Client: The target is a DUF4154 domain-containing protein from Aliivibrio: MHKLWVCFVFAFSLFMTSFTLQANESDVKDHNLKAVYLFRFAFLTNWNEFIPTDKRYNFCAESLSDVSNTLKKLIDTKPDNATFIAFNVSQSSELSRCHIVYTIQKDPQKIAMLKKQMPHALLVGEGKEFIQAGGMIAFIKRNNRIKPLINIEQVTLAGLSLRSQLLSVSDIVKEETR

The starting minibinder is: QDLSERFEEMLDEIYEAMDASSKKAKAAGKKGDEDKAEKLLMRALERLLDALEEFLEEAEEEEEEEEEEEEEEEEE

Backbone model:
């Protein structure tokens, strides 16, 4: 009768799983900083001919999230400068009014659709995948801190530019040209 | 000290302040004072906004002053 148990160290597996704990308090700080960045981006952008005539910026969010909810709360304290718009891709008339767009979408076809519907909006999303999909600014995490990652070429294609102070404190996408 | 390093130091201070505010709001929420908890969190969010706005505005003013000094030196 042959019964061999390969003894393995469960303590090592438990150690590894303990190291992957959820960081809910870190998530709250990150959501706050992202919401503040989103609000400030409108005032750190040179809108050129696309500047709102009433000096009010439309902040559009595609889906409900902690970031979008925090941004709404912030905007509700600033009614003279900003309007919060929850949007749905099927509501194209609302989309043409957007200046800042926050989305969790990372699908390149969906990002291309948003850019077509809102060709002069500043598209902001999450992670390097959003930038690779054609996004303009993505929140990334470096050294346990939220930081903007900016694709200047995509911003320029929208007819916009960003103030140098924002660029100086952000990561910039490096072009793959020689 | 350069701008990016000063910015990171400002963010360090703000992250610490948000931790403190979160702990106070959590304590107020446990006592059933939801209005106090929300007010504390909203105040922390507004302080973060004001700090970031002030920092970037000061950085813009410093850049403008440096450009004016460079132009004056080049007029020789």
């Amino acid at each position: 009768m042959h019964k061999l148990w390969v003894c393995f160290v469960f303590a090592f597996s438990l150690f590894m799983t303990s190291f992957t704990l959820q960081a809910n308090e870190s998530d709250v700080k990150d959501h706050n900083l992202k919401a503040v960045y989103l609000f400030r981006f409108a005032f750190l952008t040179n809108w050129n001919e696309f500047i709102p005539t009433d000096k009010r910026y439309n902040f559009c969010a595609e889906s409900l999230s902690d970031v979008s909810n925090t941004l709404k709360k912030l905007i509700d304290t600033k009614p003279d400068n900003a309007t919060f718009i929850a949007f749905n891709v099927s509501q194209s008339s609302e989309l043409s009014r957007c200046h800042i767009v926050y989305t969790i979408q990372k699908d390149p076809q969906k990002i291309a659709m948003l850019k077509k519907q809102m060709p002069h909006a500043l598209l902001v999303g999450e992670g390097k995948e959003f930038i690779q999909a054609g996004g303009m600014i993505a929140f990334i995490k470096r050294n346990n801190r939220i930081k903007p990652l900016i694709n200047i070429e995509q911003v320029t294609l929208a007819g916009l530019s960003l103030r140098s102070q924002l660029l100086s404190v952000s990561d910039i996408v490096k072009e793959e040209t020689r | 000290q350069d701008l990016s390093e000063r910015f990171e130091e400002m963010l360090d201070e703000i992250y610490e302040a948000m931790d403190a505010s979160s702990k106070k709001a959590k304590a107020a929420g446990k006592k059933g004072d939801e209005d106090k908890a929300e007010k504390l969190l909203m105040r922390a969010l507004e302080r973060l906004l004001d700090a970031l706005e002030e920092f970037l505005e000061e950085a813009e003013e410093e850049e403008e002053e440096e450009e004016e000094e460079e132009e004056e030196e080049e007029e020789e």

Where do they meet?

Consultant: Two binder helices cover a largely helical site, where the target's hydrophobic Leu33, Val36, Tyr37 and Val169 are bordered by basic Lys29, Arg40, Lys78 and Arg145. All structures and binding effects here are computed, not measured. Each candidate is compared with the template, the best design so far.

Client: Does putting methionine in place of Phe7 and leucine in place of Met42 sacrifice binding strength?

Consultant: No, predicted strength improves, making this the template. In the first helix, Met7 gives up target Tyr37 and only grazes Val169; in the second, Leu42 keeps target Lys73 and trades Leu74 for Thr77. Binder Phe55 gains target Val169 and binder Tyr15 hydrogen-bonds to target Ile146's backbone, so the benefit may be indirect.

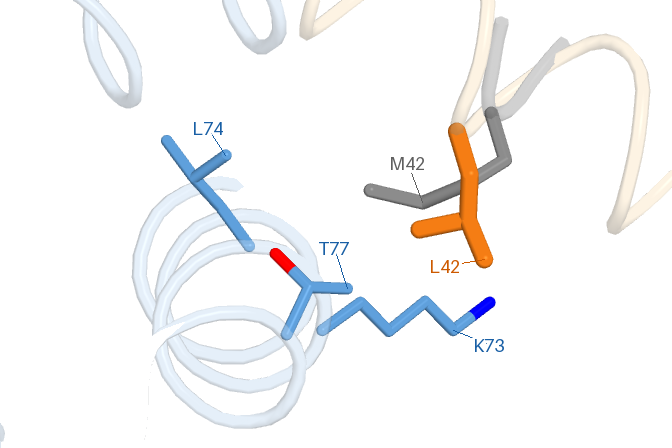
Leucine in place of Met42 near target Lys73, Leu74 and Thr77, with the old side chain gray, the new orange and target residues blue. Throughout, dashed lines are the polar contacts of just the one model drawn; only those that persist from model to model count as bonds in the text.

Client: Would you expect glutamine in place of Met18, with leucine in place of Glu63, to destabilise the complex?

Consultant: Yes, it is likely destabilised. Gln18 loses methionine's packing against target Lys29 and Leu33, while Leu63 replaces a hydrogen bond to target Ser164 with nonpolar contact. Either could be responsible.

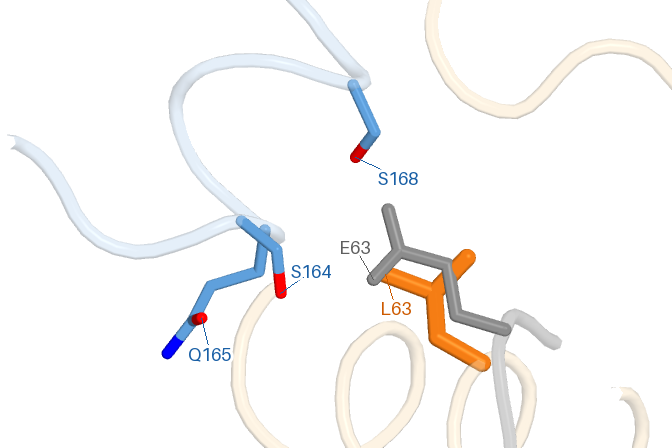
Leucine in place of Glu63, with target Ser164, Gln165 and Ser168.

Client: How would binding shift with isoleucine in place of Leu52 and arginine in place of Ala59?

Consultant: It would likely weaken sharply, and no reliable arrangement emerges. Leu52 sits centrally against target Val36, Tyr37 and Arg40; Ala59 skims target Gln165, Ser168 and Val169. Isoleucine's early branching or arginine's bulk may spoil the fit.

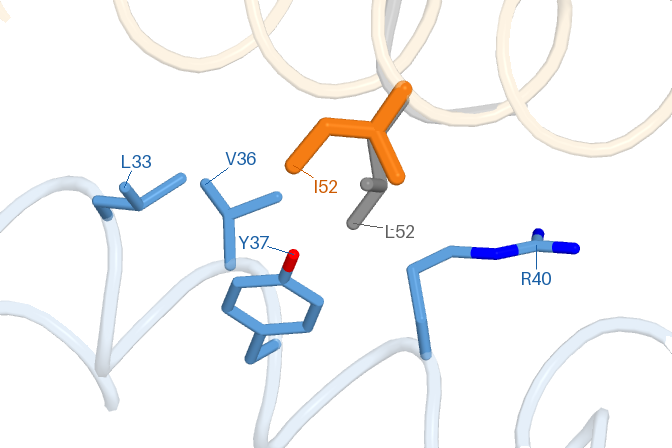
Isoleucine in place of Leu52, with target Leu33, Val36, Tyr37 and Arg40.

Client: Would tryptophan in place of Leu52, with serine in place of Glu57, make a stronger or weaker candidate?

Consultant: Much weaker, the prediction suggests, with the binder's position uncertain. Glu57 has no lasting target contact, so I suspect the large ring cannot fit leucine's space, though neither substitution is isolated.

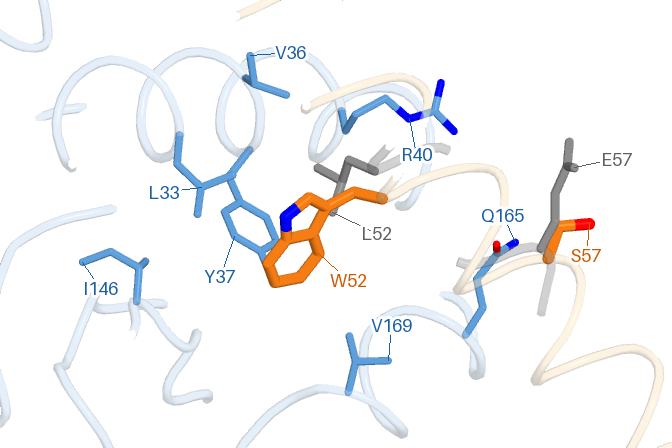
Tryptophan in place of Leu52 and serine in place of Glu57, overlaid on the template's pose near target Val36, Tyr37 and Arg40.

Client: Does leucine in place of Ser22, with aspartate in place of Leu49, sacrifice strength?

Consultant: No, predicted strength improves, and both enter the template. Ser22 only brushes target Lys29, whereas Leu22 packs against it and Val28. Asp49 loses target Leu74 but keeps Val36 and Phe39, and forms salt bridges with Arg40 and Lys78. An acid plausibly suits this basic rim.

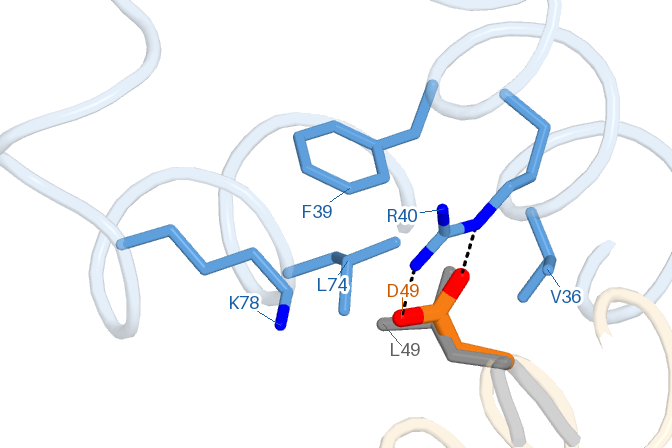
Aspartate in place of Leu49, with target Val36, Phe39, Arg40, Leu74 and Lys78.

Client: Would glycine in place of Leu3 and valine in place of Phe55 destabilise the complex?

Consultant: Yes, probably severely; the binder finds no dependable placement. Leu3, in the opening loop, and Phe55, in the second helix, both cover target Val169. Shrinking both presumably uncovers that hydrophobic spot.

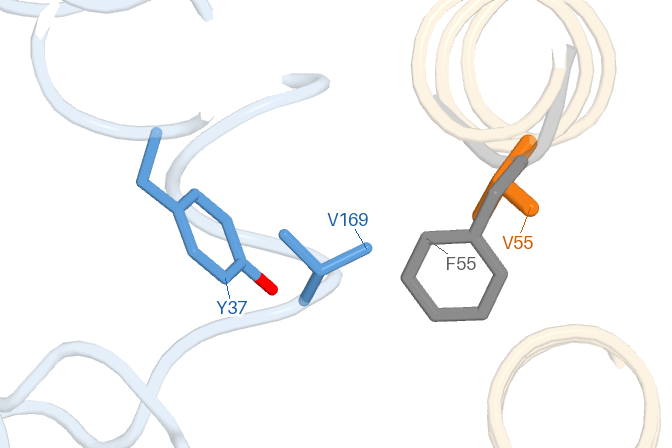
Valine in place of Phe55, with target Tyr37 and Val169.

Client: How would binding shift with tryptophan in place of both Tyr15 and Leu45?

Consultant: It would likely weaken greatly, leaving no trustworthy structure. Tyr15 lies against target Leu33 and Arg145 and bonds to Ile146's backbone, while Leu45 meets target Asn32 and Thr70. Either larger ring may crowd its site.

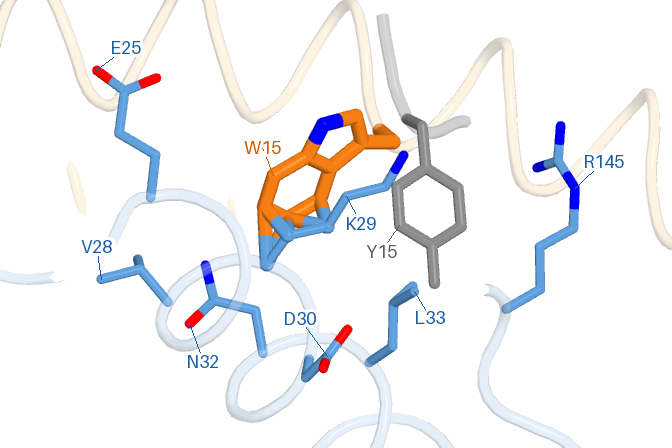
Tryptophan in place of Tyr15, with target residues including Lys29, Leu33 and Arg145.

Client: Is a candidate with methionine in place of Leu3 and leucine in place of Asp12 stronger or weaker?

Consultant: Far weaker, as modelled. Met3 leaves target Val169 and only grazes Ser168, and uncharged Leu12 cannot keep the salt bridge to target Arg145. Binder Gln1 also loses its backbone hydrogen bonds, suggesting the opening loop comes loose.

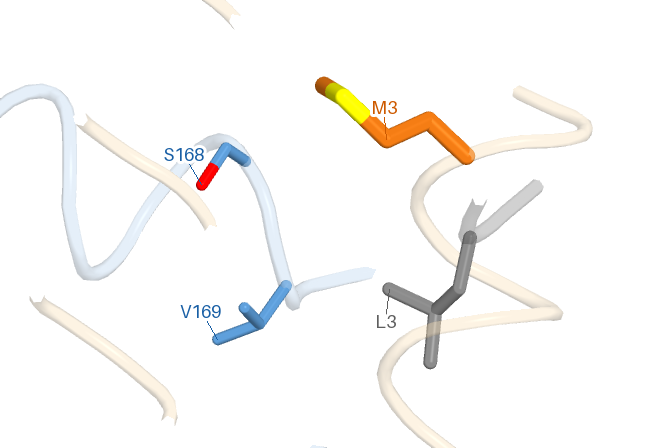
Methionine in place of Leu3, with target Ser168 and Val169.

Client: Does isoleucine in place of Tyr15, with methionine in place of Leu48, sacrifice strength?

Consultant: Yes, a large loss is predicted. Ile15 hardly reaches target Leu33 and Arg145, and has no hydroxyl to offer Ile146's backbone. Met48 keeps target Leu33 and Val36 but drops Asn32. Both losses may contribute.

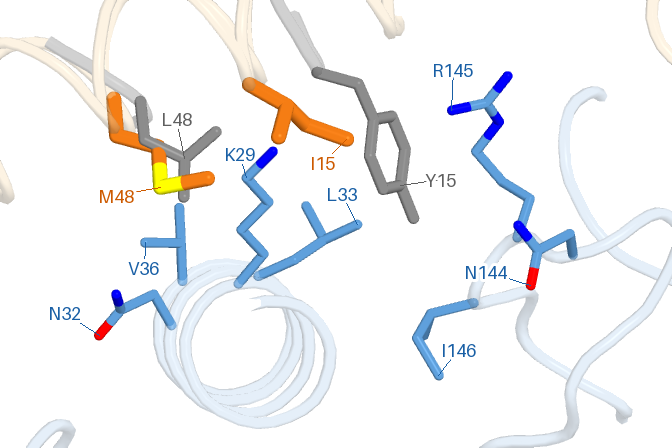
Isoleucine in place of Tyr15 and methionine in place of Leu48, with target residues including Asn32, Leu33, Arg145 and Ile146.

Client: Would leucine in place of Glu63 and arginine in place of Glu64 destabilise the complex?

Consultant: No, it is likely stabilised, and this becomes the template. Leu63 exchanges the hydrogen bond to target Ser164 for packing on Ser164 and Ser168. Position 64 makes no persistent target contact either way, though arginine might steady this glutamate-rich helix. Leu63 appeared in a weaker candidate earlier, so its partner substitution or background seems to matter.

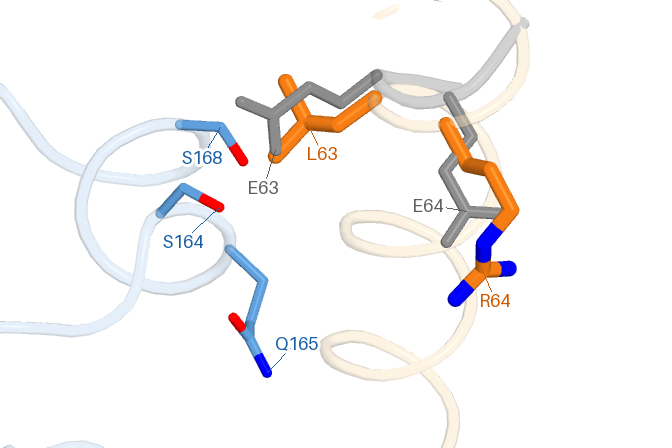
Leucine in place of Glu63 and arginine in place of Glu64, with target Ser164, Gln165 and Ser168.

Client: How would binding shift with arginine in place of Ser4 and aspartate in place of Glu8?

Consultant: It would probably not shift, so the template stays. Neither original residue holds the target. Arg4 reaches target Val169, Asp171 and the backbone of Ser168 and Ser170, and Asp8 pairs with target Lys147. But binder Gln1, Leu3 and Tyr15 each lose a contact, perhaps cancelling the gains.

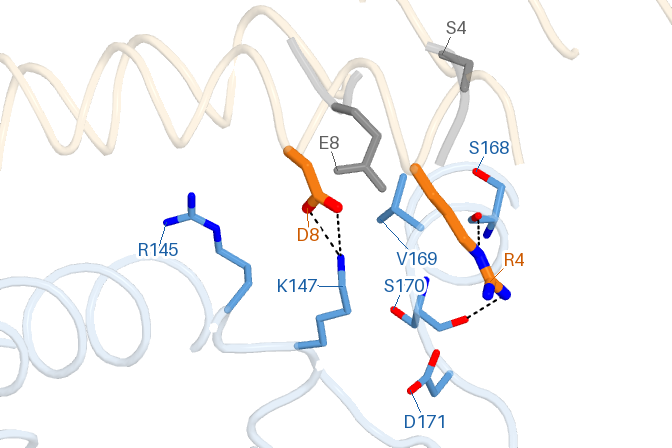
Arginine in place of Ser4 and aspartate in place of Glu8 near target Lys147 and Asp171, with the template overlaid on the new pose.

Client: Is arginine in place of Ser4, with phenylalanine in place of Leu56, stronger or weaker?

Consultant: Weaker, by prediction. Arg4 makes the same contacts, again at Leu3's expense, but now lies near the like charges of target Arg142 and Lys147. Phe56 adds target Val169 to leucine's Leu44 and Gln165. Repulsion or the bulkier ring could be the cost.

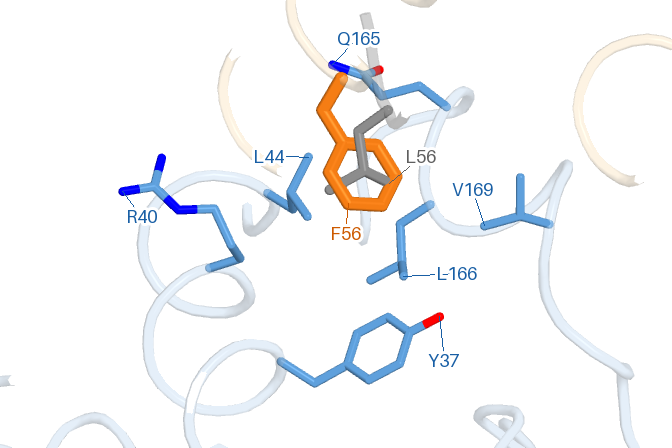
Phenylalanine in place of Leu56, with target residues including Leu44, Gln165 and Val169.

Client: Does alanine in place of Leu3, with phenylalanine in place of Leu56, sacrifice strength?

Consultant: Yes, predicted strength falls steeply. Ala3 loses target Val169, and binder Gln1 and Tyr15 lose hydrogen bonds. Phe56 gains target Tyr37 and Val169, but wider contact apparently does not compensate.

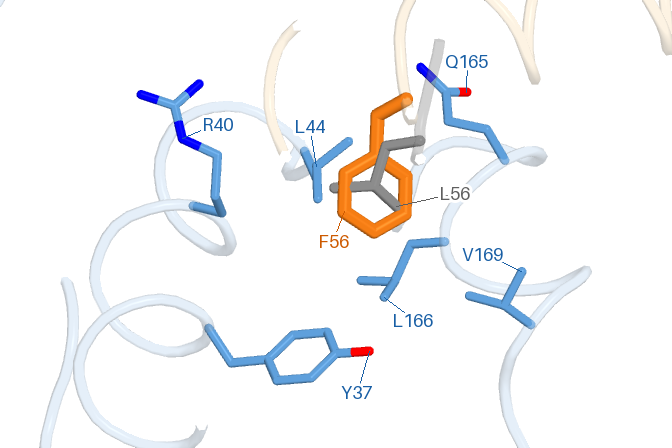
Phenylalanine in place of Leu56, with target residues including Tyr37, Leu44 and Val169.

Client: Would phenylalanine in place of Leu11 and asparagine in place of Asp49 destabilise the complex?

Consultant: Yes, probably greatly. Phe11 packs against target Leu33 and Arg145, where leucine only skims the latter. Asn49 keeps target Val36 and Phe39 but loses the salt bridges to Arg40 and Lys78. That points to charge, although Phe11 may share the blame.

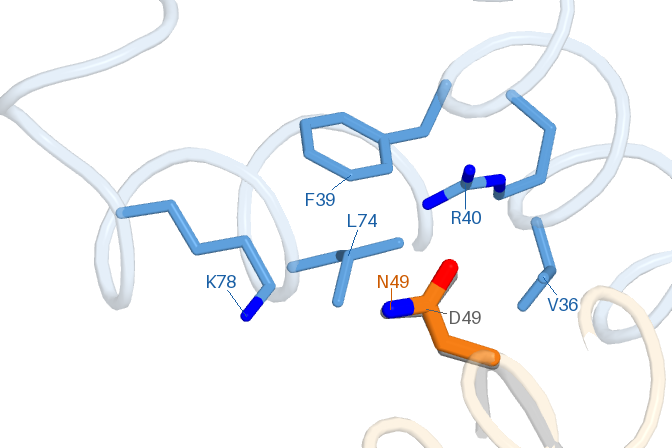
Asparagine in place of Asp49, with target Val36, Phe39, Arg40, Leu74 and Lys78.

Client: How would binding shift with glutamine in place of Met18 and serine in place of Asp19?

Consultant: Probably hardly at all, and the template stands. This time Gln18 keeps target Lys29 and hydrogen-bonds to Asn32, while Ser19 turns a salt bridge to Lys29 into a hydrogen bond. This edge seems to accept polar alternatives.

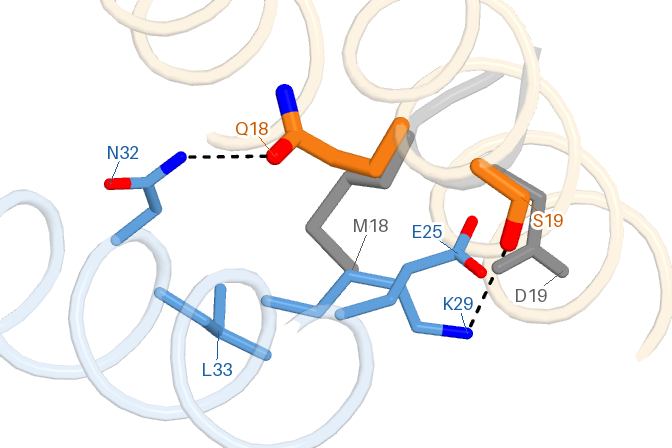
Glutamine in place of Met18 and serine in place of Asp19, with target Glu25, Lys29, Asn32 and Leu33.

Client: Is serine in place of Gln1, with arginine in place of Asp2, stronger or weaker?

Consultant: Neither; it is predicted to be equivalent, so neither is kept. Ser1 retains the backbone bond to target Ser170 and adds hydrogen bonds to Lys147, Ser168 and Asp171, while position 2 stays free. The contacts don't explain why nothing is gained.

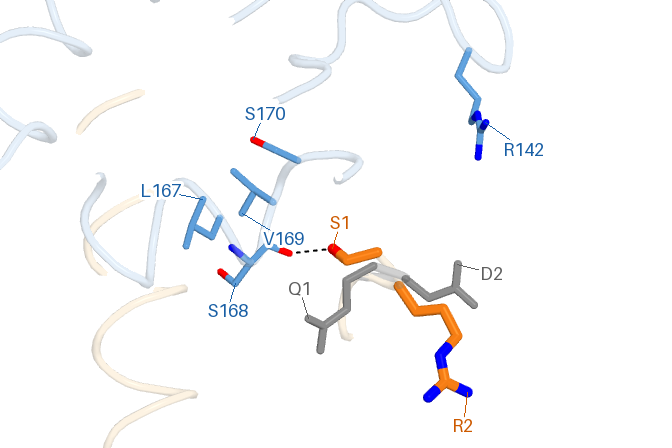
Serine in place of Gln1 and arginine in place of Asp2, with target residues including Ser168 and Ser170.

Client: Does histidine in place of Tyr15, with alanine in place of Glu60, sacrifice strength?

Consultant: Yes, heavily, in the prediction. The shorter His15 keeps target Arg145 but loses Leu33 and the Ile146 hydrogen bond. Ala60 touches target Gln165 as glutamate does, so position 15 is the likelier cause.

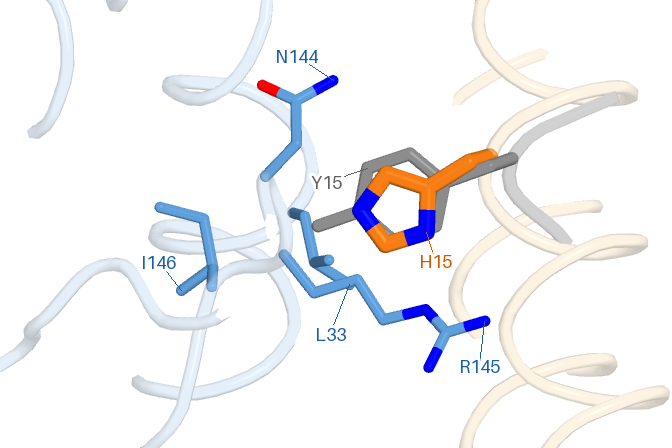
Histidine in place of Tyr15, with target Leu33, Asn144, Arg145 and Ile146.

Client: Which design is best overall?

Consultant: The template carrying Met7, Leu22, Leu42, Asp49, Leu63 and Arg64, predicted to bind far better than the start, with a confidently modelled interface: QDLSERMEEMLDEIYEAMDASLKKAKAAGKKGDEDKAEKLLLRALERLDDALEEFLEEAEEELREEEEEEEEEEEE

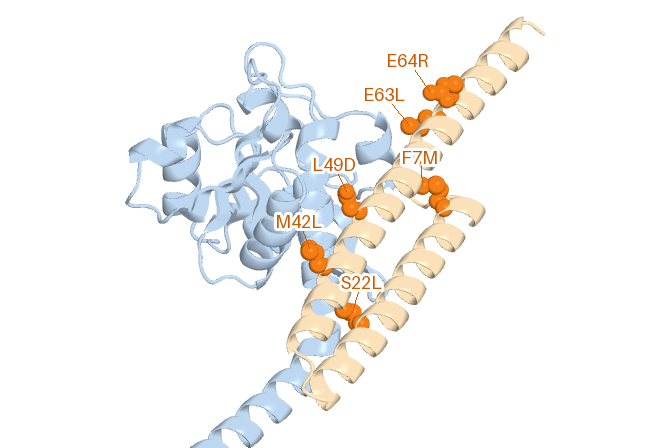
The final complex, with the target pale blue, the binder pale orange and side chains that differ from the start as orange spheres.

Client: What does this target want from a binder?

Consultant: Paired substitutions make individual credit tentative, but the predictions favor a leucine core at binder positions 45, 48, 52 and 56, over the target surface around Leu33, Val36, Tyr37 and Leu44. They favor Leu3 and Phe55 covering target Val169, and Tyr15 combining ring packing with a hydrogen bond to target Ile146. Around the rim, they favor acids at binder positions 12, 49 and 53, facing target Arg145, Arg40 and Lys78, and leucines at 22, 42 and 63. Binder positions 1, 2, 18 and 19 look more forgiving.

They argue against enlarging the core leucines, shrinking the cover over target Val169, replacing binder Tyr15, or neutralising binder Asp12 or Asp49. Extra contacts alone do not reliably improve predicted binding.